Scientist: The target is small ribosomal subunit protein uS4 from Halothermothrix orenii.

Target sequence: MARYKGPVCRLCRREGEKLYLKGQRCYTDKCAIDRRSYPPGEHGRRRNKPTEYGMQLREKQKVKRIYGILEKQFKRYFDMAEKMPGVTGENFLSILERRLDNVVYRLGLATSRNEARQFVLHGHILVNGRKVNIPSYLVDEGDVISVKDSSRKSKRFKEVFEFNEDLTPPKWLSVNLEKAEGKVVAMPTREDIDYPVEEHLIVEFYSR

Starting minibinder: GEEKEYWTDEDLAEAYELFDELEEELSEYGDMELEDELFDALMDYLDDNPGKSVDDAKQMLIDKFEELIERYQ

A model of the two together, with the target as the first chain:
Amino acid sequence: MARYKGPVCRLCRREGEKLYLKGQRCYTDKCAIDRRSYPPGEHGRRRNKPTEYGMQLREKQKVKRIYGILEKQFKRYFDMAEKMPGVTGENFLSILERRLDNVVYRLGLATSRNEARQFVLHGHILVNGRKVNIPSYLVDEGDVISVKDSSRKSKRFKEVFEFNEDLTPPKWLSVNLEKAEGKVVAMPTREDIDYPVEEHLIVEFYSR
Amino acid sequence: GEEKEYWTDEDLAEAYELFDELEEELSEYGDMELEDELFDALMDYLDDNPGKSVDDAKQMLIDKFEELIERYQ
């Protein structure tokens, strides 16, 4: 599975905010944002005149990086959102939140979305009692997400559960970490998004 | 002579179009790092080279794209 191996903290510095791409490390004082507060590059300290496209592109890339989604699939989710009743930007974020890899992360069954994606790909995750190894699987209301019994006993999952013992999932999800089990109790809404995003910029980007 | 100290969307229209095409093509390789590196290359170039020609930006994108896909040759 492809994994971001480049300067992920450079992306956080460009956005001026933590994107939590390195999991547990992002919650420590080793985070590059905590040590360097200005954007990368020679002109990072200068007062830039951001172009309209540049602002829209940066916001699009930020969200893609957070969820780990390639452009072709990201565009497809946007097209789906446009066809749904309601506000396109909110529909779009809801679709992104419903990805299995994201849900595994939001439930606290992984310490990062990247780790969650790996857990899904390697067959550690069950949906309604059946293995689902497709990170892009879109969950529905009523779905039960769990860690396979043999996997729950591993050293890594024990570390994950200790790291996330105090985590409260978003309102659209419920979790019982002692059972390594979560449930989709509603569809996500805009208030469930846990990172800063101006989704209208993404809508504007694709409306060009 | 004309010396610009900043980019505008109008100046960069052809480079943006090229970037969009290359980014979508990179998706075929299944590796987020390729798309992220192309994006970073564009943003860094624009930040570091205000007012240069759009043709230079386009050449940078082509060179970076070719570098990235060589990893999968």
């Amino acid at each position: 599975m492809a994994r971001y191996k480049g300067p992920v903290c450079r992306l956080c510095r460009r956005e001026g905010e933590k994107l939590y791409l390195k999991g547990q490390r992002c919650y420590t004082d080793k985070c590059a944002i905590d040590r360097r507060s200005y954007p990368p590059g020679e002109h990072g300290r200068r007062r830039n005149k951001p172009t309209e496209y540049g602002m829209q592109l940066r916001e699009k890339q930020k969200v893609k990086r957070i969820y780990g989604i390639l452009e072709k699939q990201f565009k497809r989710y946007f097209d789906m959102a446009e066809k749904m009743p309601g506000v396109t930007g909110e529909n779009f974020l809801s679709i992104l939140e419903r990805r299995l890899d994201n849900v595994v992360y939001r439930l606290g069954l992984a310490t990062s979305r990247n780790e969650a994606r790996q857990f899904v790909l390697h067959g550690h995750i069950l949906v309604n009692g059946r293995k689902v190894n497709i990170p892009s699987y879109l969950v529905d209301e009523g779905d039960v997400i769990s860690v396979k019994d043999s996997s729950r006993k591993s050293k890594r999952f024990k570390e994950v559960f200790e790291f996330n013992e105090d985590l409260t999932p978003p309102k659209w999800l419920s979790v019982n970490l002692e059972k390594a089990e979560g449930k989709v109790v509603a569809m996500p809404t805009r208030e469930d998004i846990d990172y800063p995003v101006e989704e209208h910029l993404i809508v504007e980007f694709y409306s060009r | 002579g004309e010396e610009k100290e900043y980019w505008t969307d109008e100046d960069l229209a052809e480079a943006y179009e090229l970037f969009d095409e290359l980014e979508e093509e990179l998706s075929e390789y299944g590796d987020m790092e390729l798309e992220d590196e192309l994006f970073d290359a564009l943003m860094d170039y624009l930040d570091d080279n205000p007012g240069k020609s759009v043709d230079d930006a386009k050449q940078m994108l082509i060179d970076k794209f070719e570098e990235l896909i060589e990893r999968y040759q």

Every structure and binding outcome here is computed, not measured.

Does predicted binding rise after E25A and S27D? On the binder's first helix, Glu25 has no lasting contact, while Ser27 hydrogen-bonds to the backbone of target Glu71 and Lys72.

Colleague: No, it falls sharply, and no reliable pose emerges. Aspartate may clash in charge with target Glu71, though the mutations aren't separated.

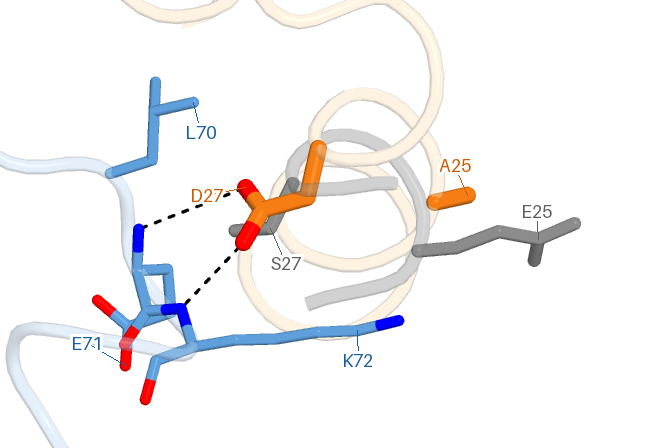
S27D and E25A near target Leu70, Glu71 and Lys72, with old side chains gray, new ones orange and target residues blue. Throughout, dashed lines are the polar contacts of just the one model drawn; only those that persist from model to model count as bonds in the text.

Scientist: Would A13T with E17D give a stronger or weaker predicted binder? Neither first-helix residue steadily touches the target.

Colleague: Much stronger, so this becomes the running best. Thr13 rests against target Tyr53, while Asp17 hydrogen-bonds to that tyrosine and pairs with target Arg208. Binder Tyr16 and Phe19 also gain contacts, although Asp9 loses hydrogen bonds. The helix probably seats better around Tyr53.

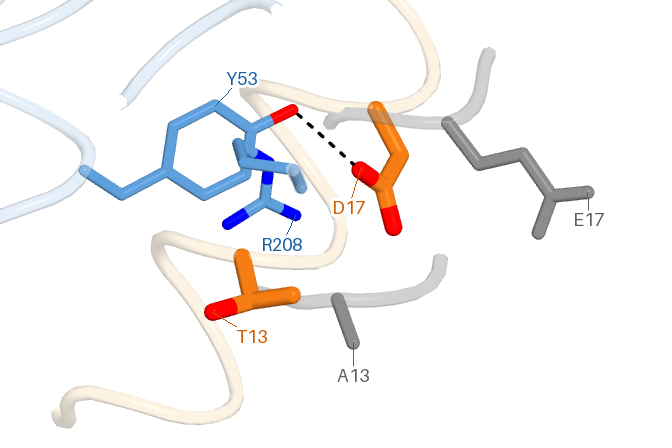
E17D and A13T with target Tyr53 and Arg208.

Scientist: What is the expected impact of T13I and S27W, which replace that contact with target Tyr53 and the serine's backbone hydrogen bonds?

Colleague: Strongly negative, most likely. The binder can't be placed with confidence. Both side chains lose a hydroxyl, and tryptophan may be too bulky beside target Lys72.

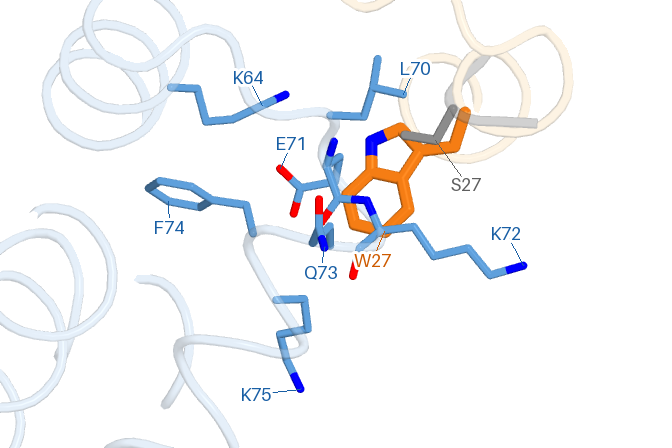
S27W overlaid on the earlier pose, near target Leu70, Glu71 and Lys72.

Scientist: True or false: F19M with D36E costs predicted binding. Binder Phe19 lies against target Leu57 and Gln61, and Asp36, on the second helix, salt-bridges target Arg65.

Colleague: True, much is lost, and the pose is uncertain. Glutamate keeps the charge, so its extra length or the missing flat ring could be responsible.

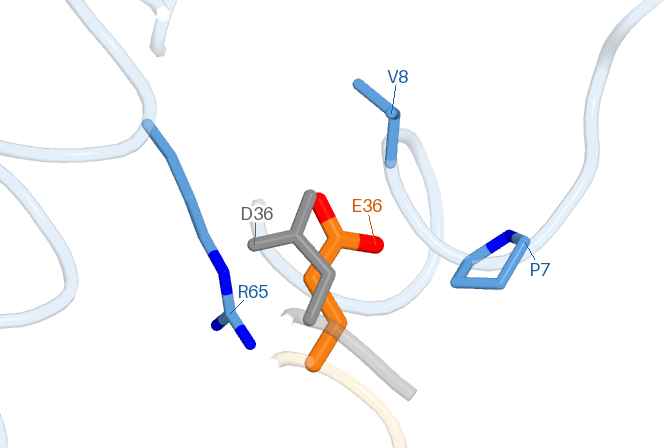
D36E near target Pro7, Val8 and Arg65.

Scientist: How do E23H and M32Q alter the modelled interaction? Binder Glu23 salt-bridges target Lys60 and Lys64, and Met32 covers target Lys64, Gly68, Ile69 and Leu70.

Colleague: It is greatly diminished. His23 hydrogen-bonds to target Gln61 and Lys64, while Gln32 binds the Lys64 backbone and leaves Ile69. Neutral hydrogen bonds may not make up for the salt bridges.

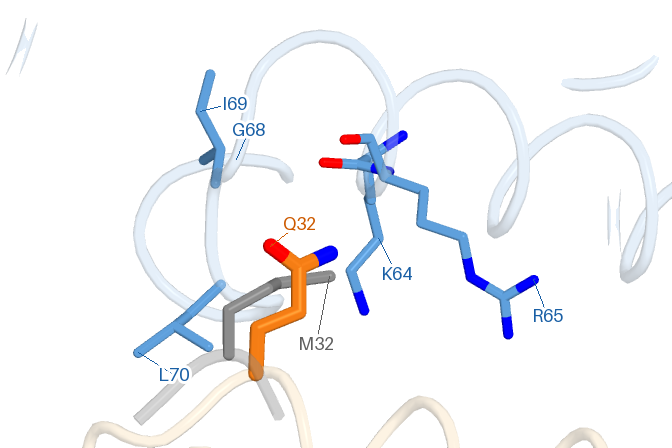
M32Q with target Lys64, Gly68, Ile69 and Leu70.

Scientist: Do E28D and D36R improve predicted binding, or are they a liability? Binder Glu28 pairs with target Lys72, and Asp36 with target Arg65.

Colleague: A serious liability. The binder shifts, and the shorter Asp28 loses its partner. Arg36 reaches the backbone of target Arg65 and Ile66, but probably suffers from facing another positive charge.

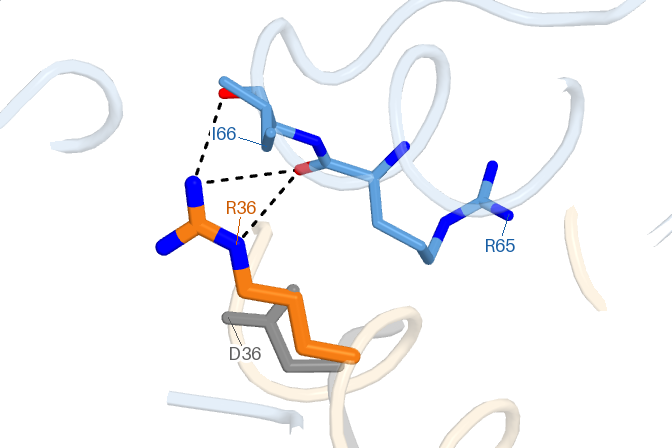
D36R near target Arg65 and Ile66, with the old binder overlaid on the new pose.

Scientist: Does predicted binding rise with T13S and M32K? Binder Thr13 touches target Tyr53, and Met32 sits by target Gly68 and Leu70.

Colleague: No, it drops steeply, with no dependable pose. Serine lacks threonine's methyl group, and lysine brings positive charge to an already basic surface; either could matter.

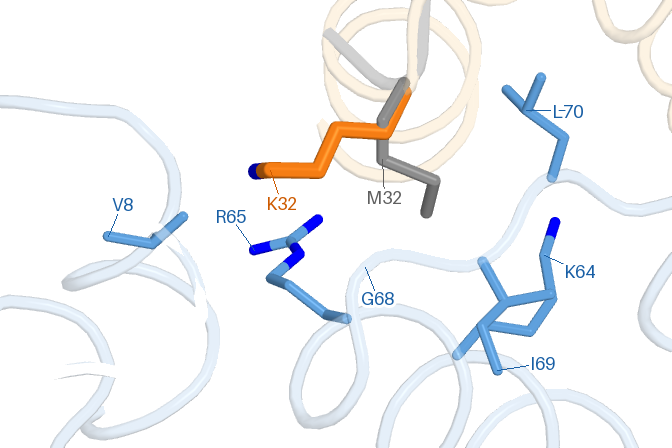
M32K overlaid on the earlier pose, near target Lys64, Arg65 and Leu70.

Scientist: Stronger or weaker in the predictions with Y6V and Y16I? Binder Tyr6, in a loop, grazes target Asn48, while Tyr16 spans target Tyr53, Gly54 and Leu57.

Colleague: Far weaker. Val6 has no steady contact. Ile16 keeps target Tyr53 and Leu57 and reaches Phe205, but leaves Gly54. A flat ring may fit over that glycine better than a branched chain.

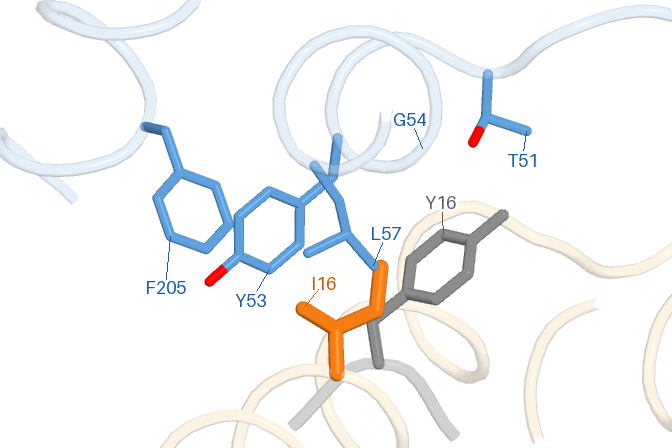
Y16I with target Tyr53, Gly54, Leu57 and Phe205.

Scientist: How would you describe the impact of D17N and L46P? Binder Asp17 holds target Tyr53 and Arg208, while Leu46, in the second helix, brushes target Asn48.

Colleague: Very negative, most likely. Asn17 loses both partners. Pro46 nestles against Asn48, but binder Asp47 loses its salt bridge to target Arg14. Proline lacks the backbone hydrogen a helix needs, so distortion is plausible.

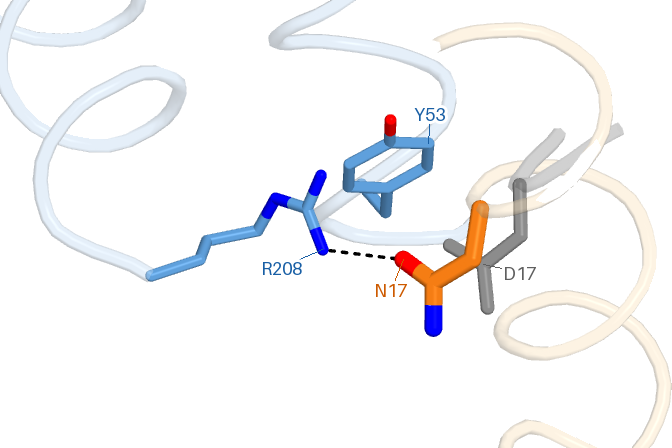
D17N with target Tyr53 and Arg208.

Scientist: True or false: E35F with F39Y costs predicted binding. Binder Glu35 salt-bridges target Lys64 and hydrogen-bonds to the Glu71 backbone; Phe39 contacts target Leu57, Arg58 and Gln61.

Colleague: True, and heavily. The pose moves, Phe35 touches only target Leu70, and Tyr39 meets target Gln61 and Arg65. Losing the glutamate's polar bonds or accommodating the new hydroxyl may displace the binder.

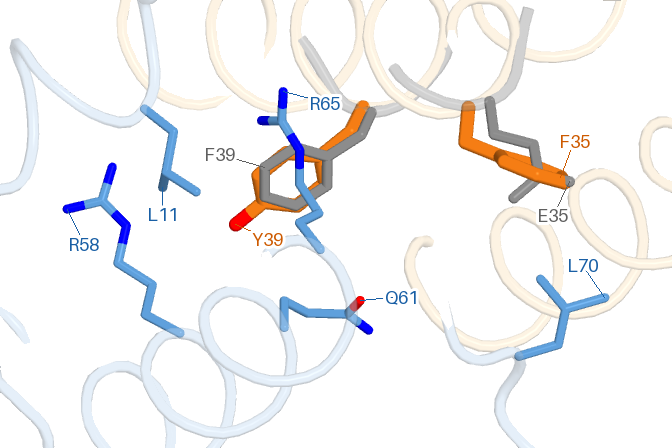
F39Y and E35F near target Gln61, Arg65 and Leu70, with the old binder overlaid on the new pose.

Scientist: How do M32E and D36F alter the modelled interaction? Binder Met32 covers the target's Gly68 to Leu70 loop, and Asp36 pairs with target Arg65.

Colleague: It is enhanced, making this the running best. Glu32 keeps target Gly68 and Leu70 and adds a salt bridge to Arg117. Phe36 lies across target Lys64, Arg65 and Gly68. The pair seems to trade roles, with the acid finding another arginine and the ring covering the greasy stems of basic side chains.

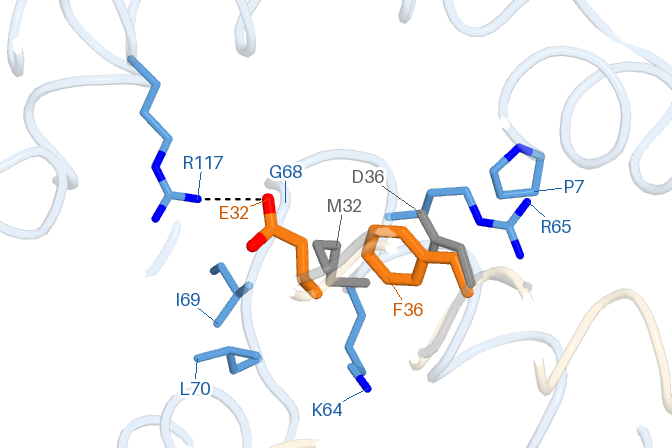
M32E and D36F with target Lys64, Arg65, Gly68, Leu70 and Arg117.

Scientist: Are F19K and E23R an improvement or a liability? Binder Phe19 meets target Leu57 and Gln61, and Glu23 pairs with target Lys60 and Lys64.

Colleague: A major predicted liability, leaving no trustworthy pose. Both add positive charge near the target's lysines, so repulsion is likely.

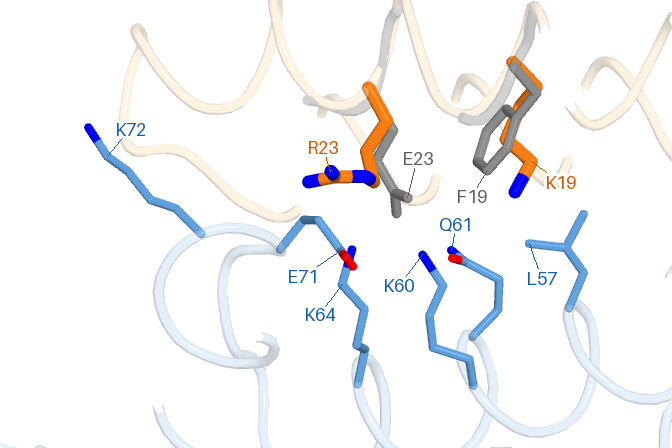
E23R and F19K overlaid on the earlier pose, near target Leu57, Lys60 and Lys64.

Scientist: Does predicted binding rise after F36Y and E37D? Binder Phe36 covers target Lys64, Arg65 and Gly68, while Glu37 skims target Pro7.

Colleague: No, it falls a long way. Asp37 still skims Pro7, but the pose shifts, Tyr36 retains only Arg65, and binder Glu32 leaves target Gly68 and Leu70. The hydroxyl may not fit there.

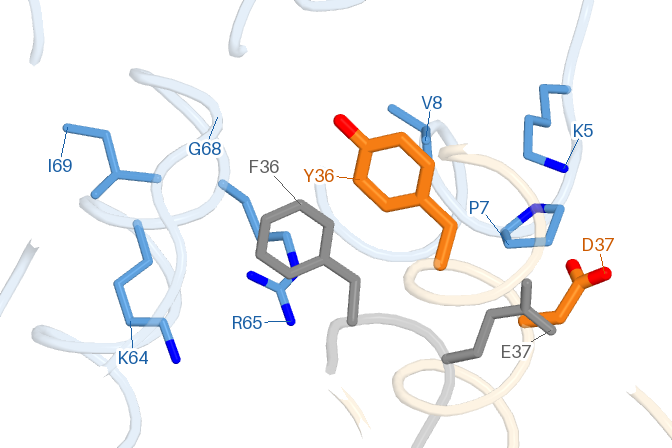
F36Y and E37D near target Pro7, Lys64, Arg65 and Gly68.

Scientist: Would Y6L with L12A make a stronger or weaker predicted binder? Binder Tyr6 now leans on target Arg47 and Asn48, and Leu12 lightly touches target Asn48 and Thr51.

Colleague: Much weaker. Neither replacement holds a contact, the binder moves, and its Asp17 loses target Arg208. The larger side chains may brace this end of the binder.

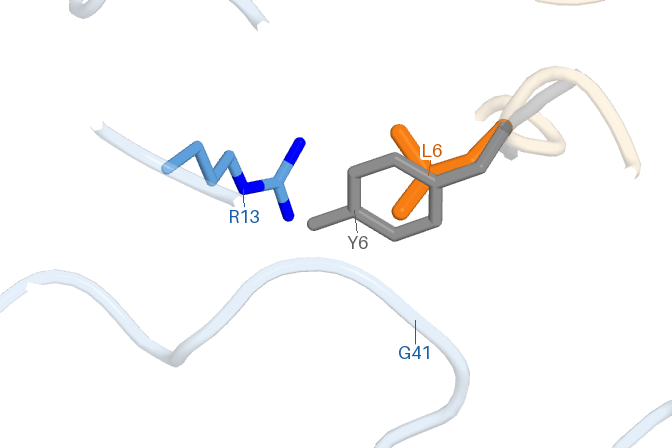
Y6L near target Arg13 and Gly41, with the old binder overlaid on the new pose.

Scientist: What impact would E35Y and M43D have? Binder Glu35 bonds to target Lys64 and Glu71, and Met43 lies along target Arg14.

Colleague: Most likely a large negative one. Tyr35 touches target Arg65 and Leu70, and Asp43 salt-bridges target Arg14 and Arg58. But the pose shifts, pulling binder Tyr16 off target Tyr53 and Gly54. The new salt bridges apparently don't compensate.

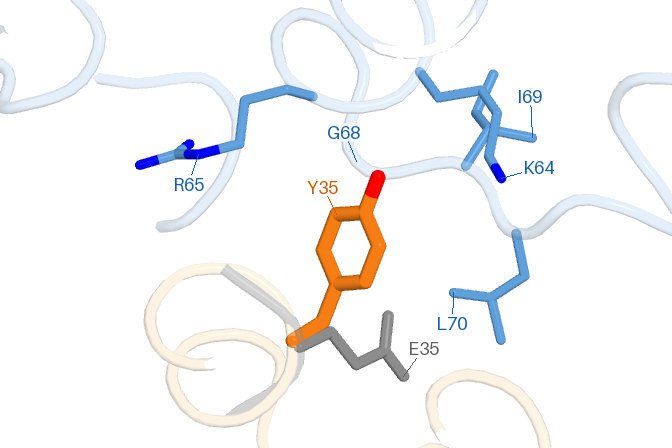
E35Y near target Lys64, Arg65 and Leu70, with the old binder overlaid on the new pose.

Scientist: True or false: D17F with E37D costs predicted binding. Binder Asp17 engages target Tyr53 and Arg208, and Glu37 just reaches target Pro7.

Colleague: False; it is about the same, and the running best stands. Phe17 only grazes Tyr53, and Asp37 has no steady contact. The contacts don't explain this tolerance, but it suggests Asp17's bonds are dispensable here, and that L46P and F36Y mattered more than their partner mutations.

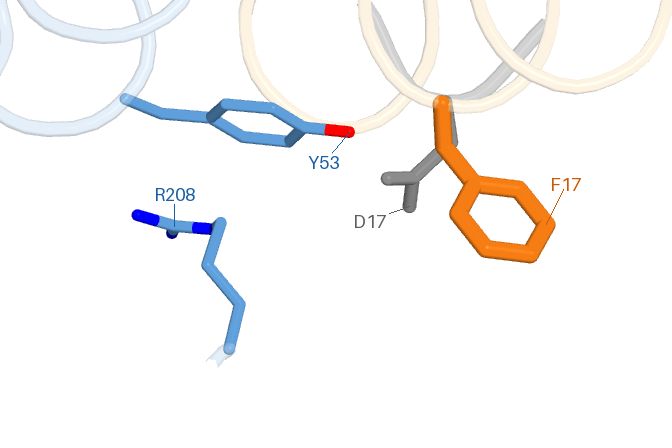
D17F with target Tyr53 and Arg208.

Scientist: Which design is best overall, and what does this target want?

Colleague: The one carrying A13T, E17D, M32E and D36F, predicted to bind far better than the start, with a confident interface: GEEKEYWTDEDLTEAYDLFDELEEELSEYGDEELEFELFDALMDYLDDNPGKSVDDAKQMLIDKFEELIERYQ

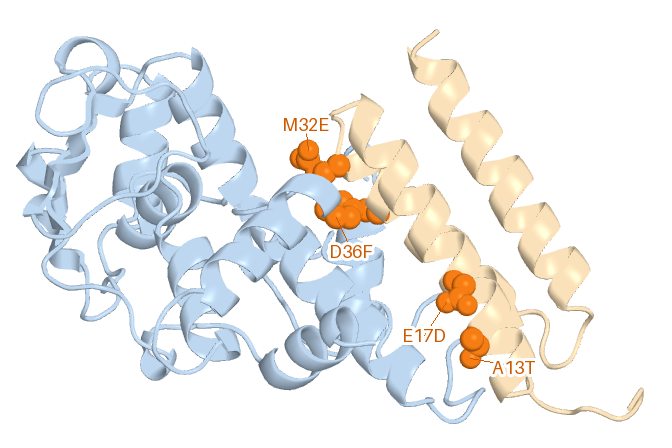
The whole final complex, with the target pale blue, the binder pale orange and side chains that differ from the start as orange spheres.

Colleague: The predictions favor two acidic helices with well-fitted rings, although paired mutations leave individual contributions uncertain. On the first helix, they favor Thr13 and Tyr16 against target Tyr53, Phe19 against target Leu57, and a small Ser27 by the target's Glu71 backbone. On the second, they favor Phe36 and Phe39 along the target helix from Leu57 to Arg65.

Binder acids at 23 and 35 meet target Lys64, and those at 28 and 32 meet target Lys72 and Arg117. Binder Asp40 pairs with target Arg65, and Asp44 and Asp47 with target Arg14. Positions 17 and 37 look more forgiving.

The predictions argue against positive charges at binder positions 19, 23, 32 and 36, rings at 27 or 35, tyrosine at 36 or 39, trimming Tyr6 and Leu12, and proline within the second helix.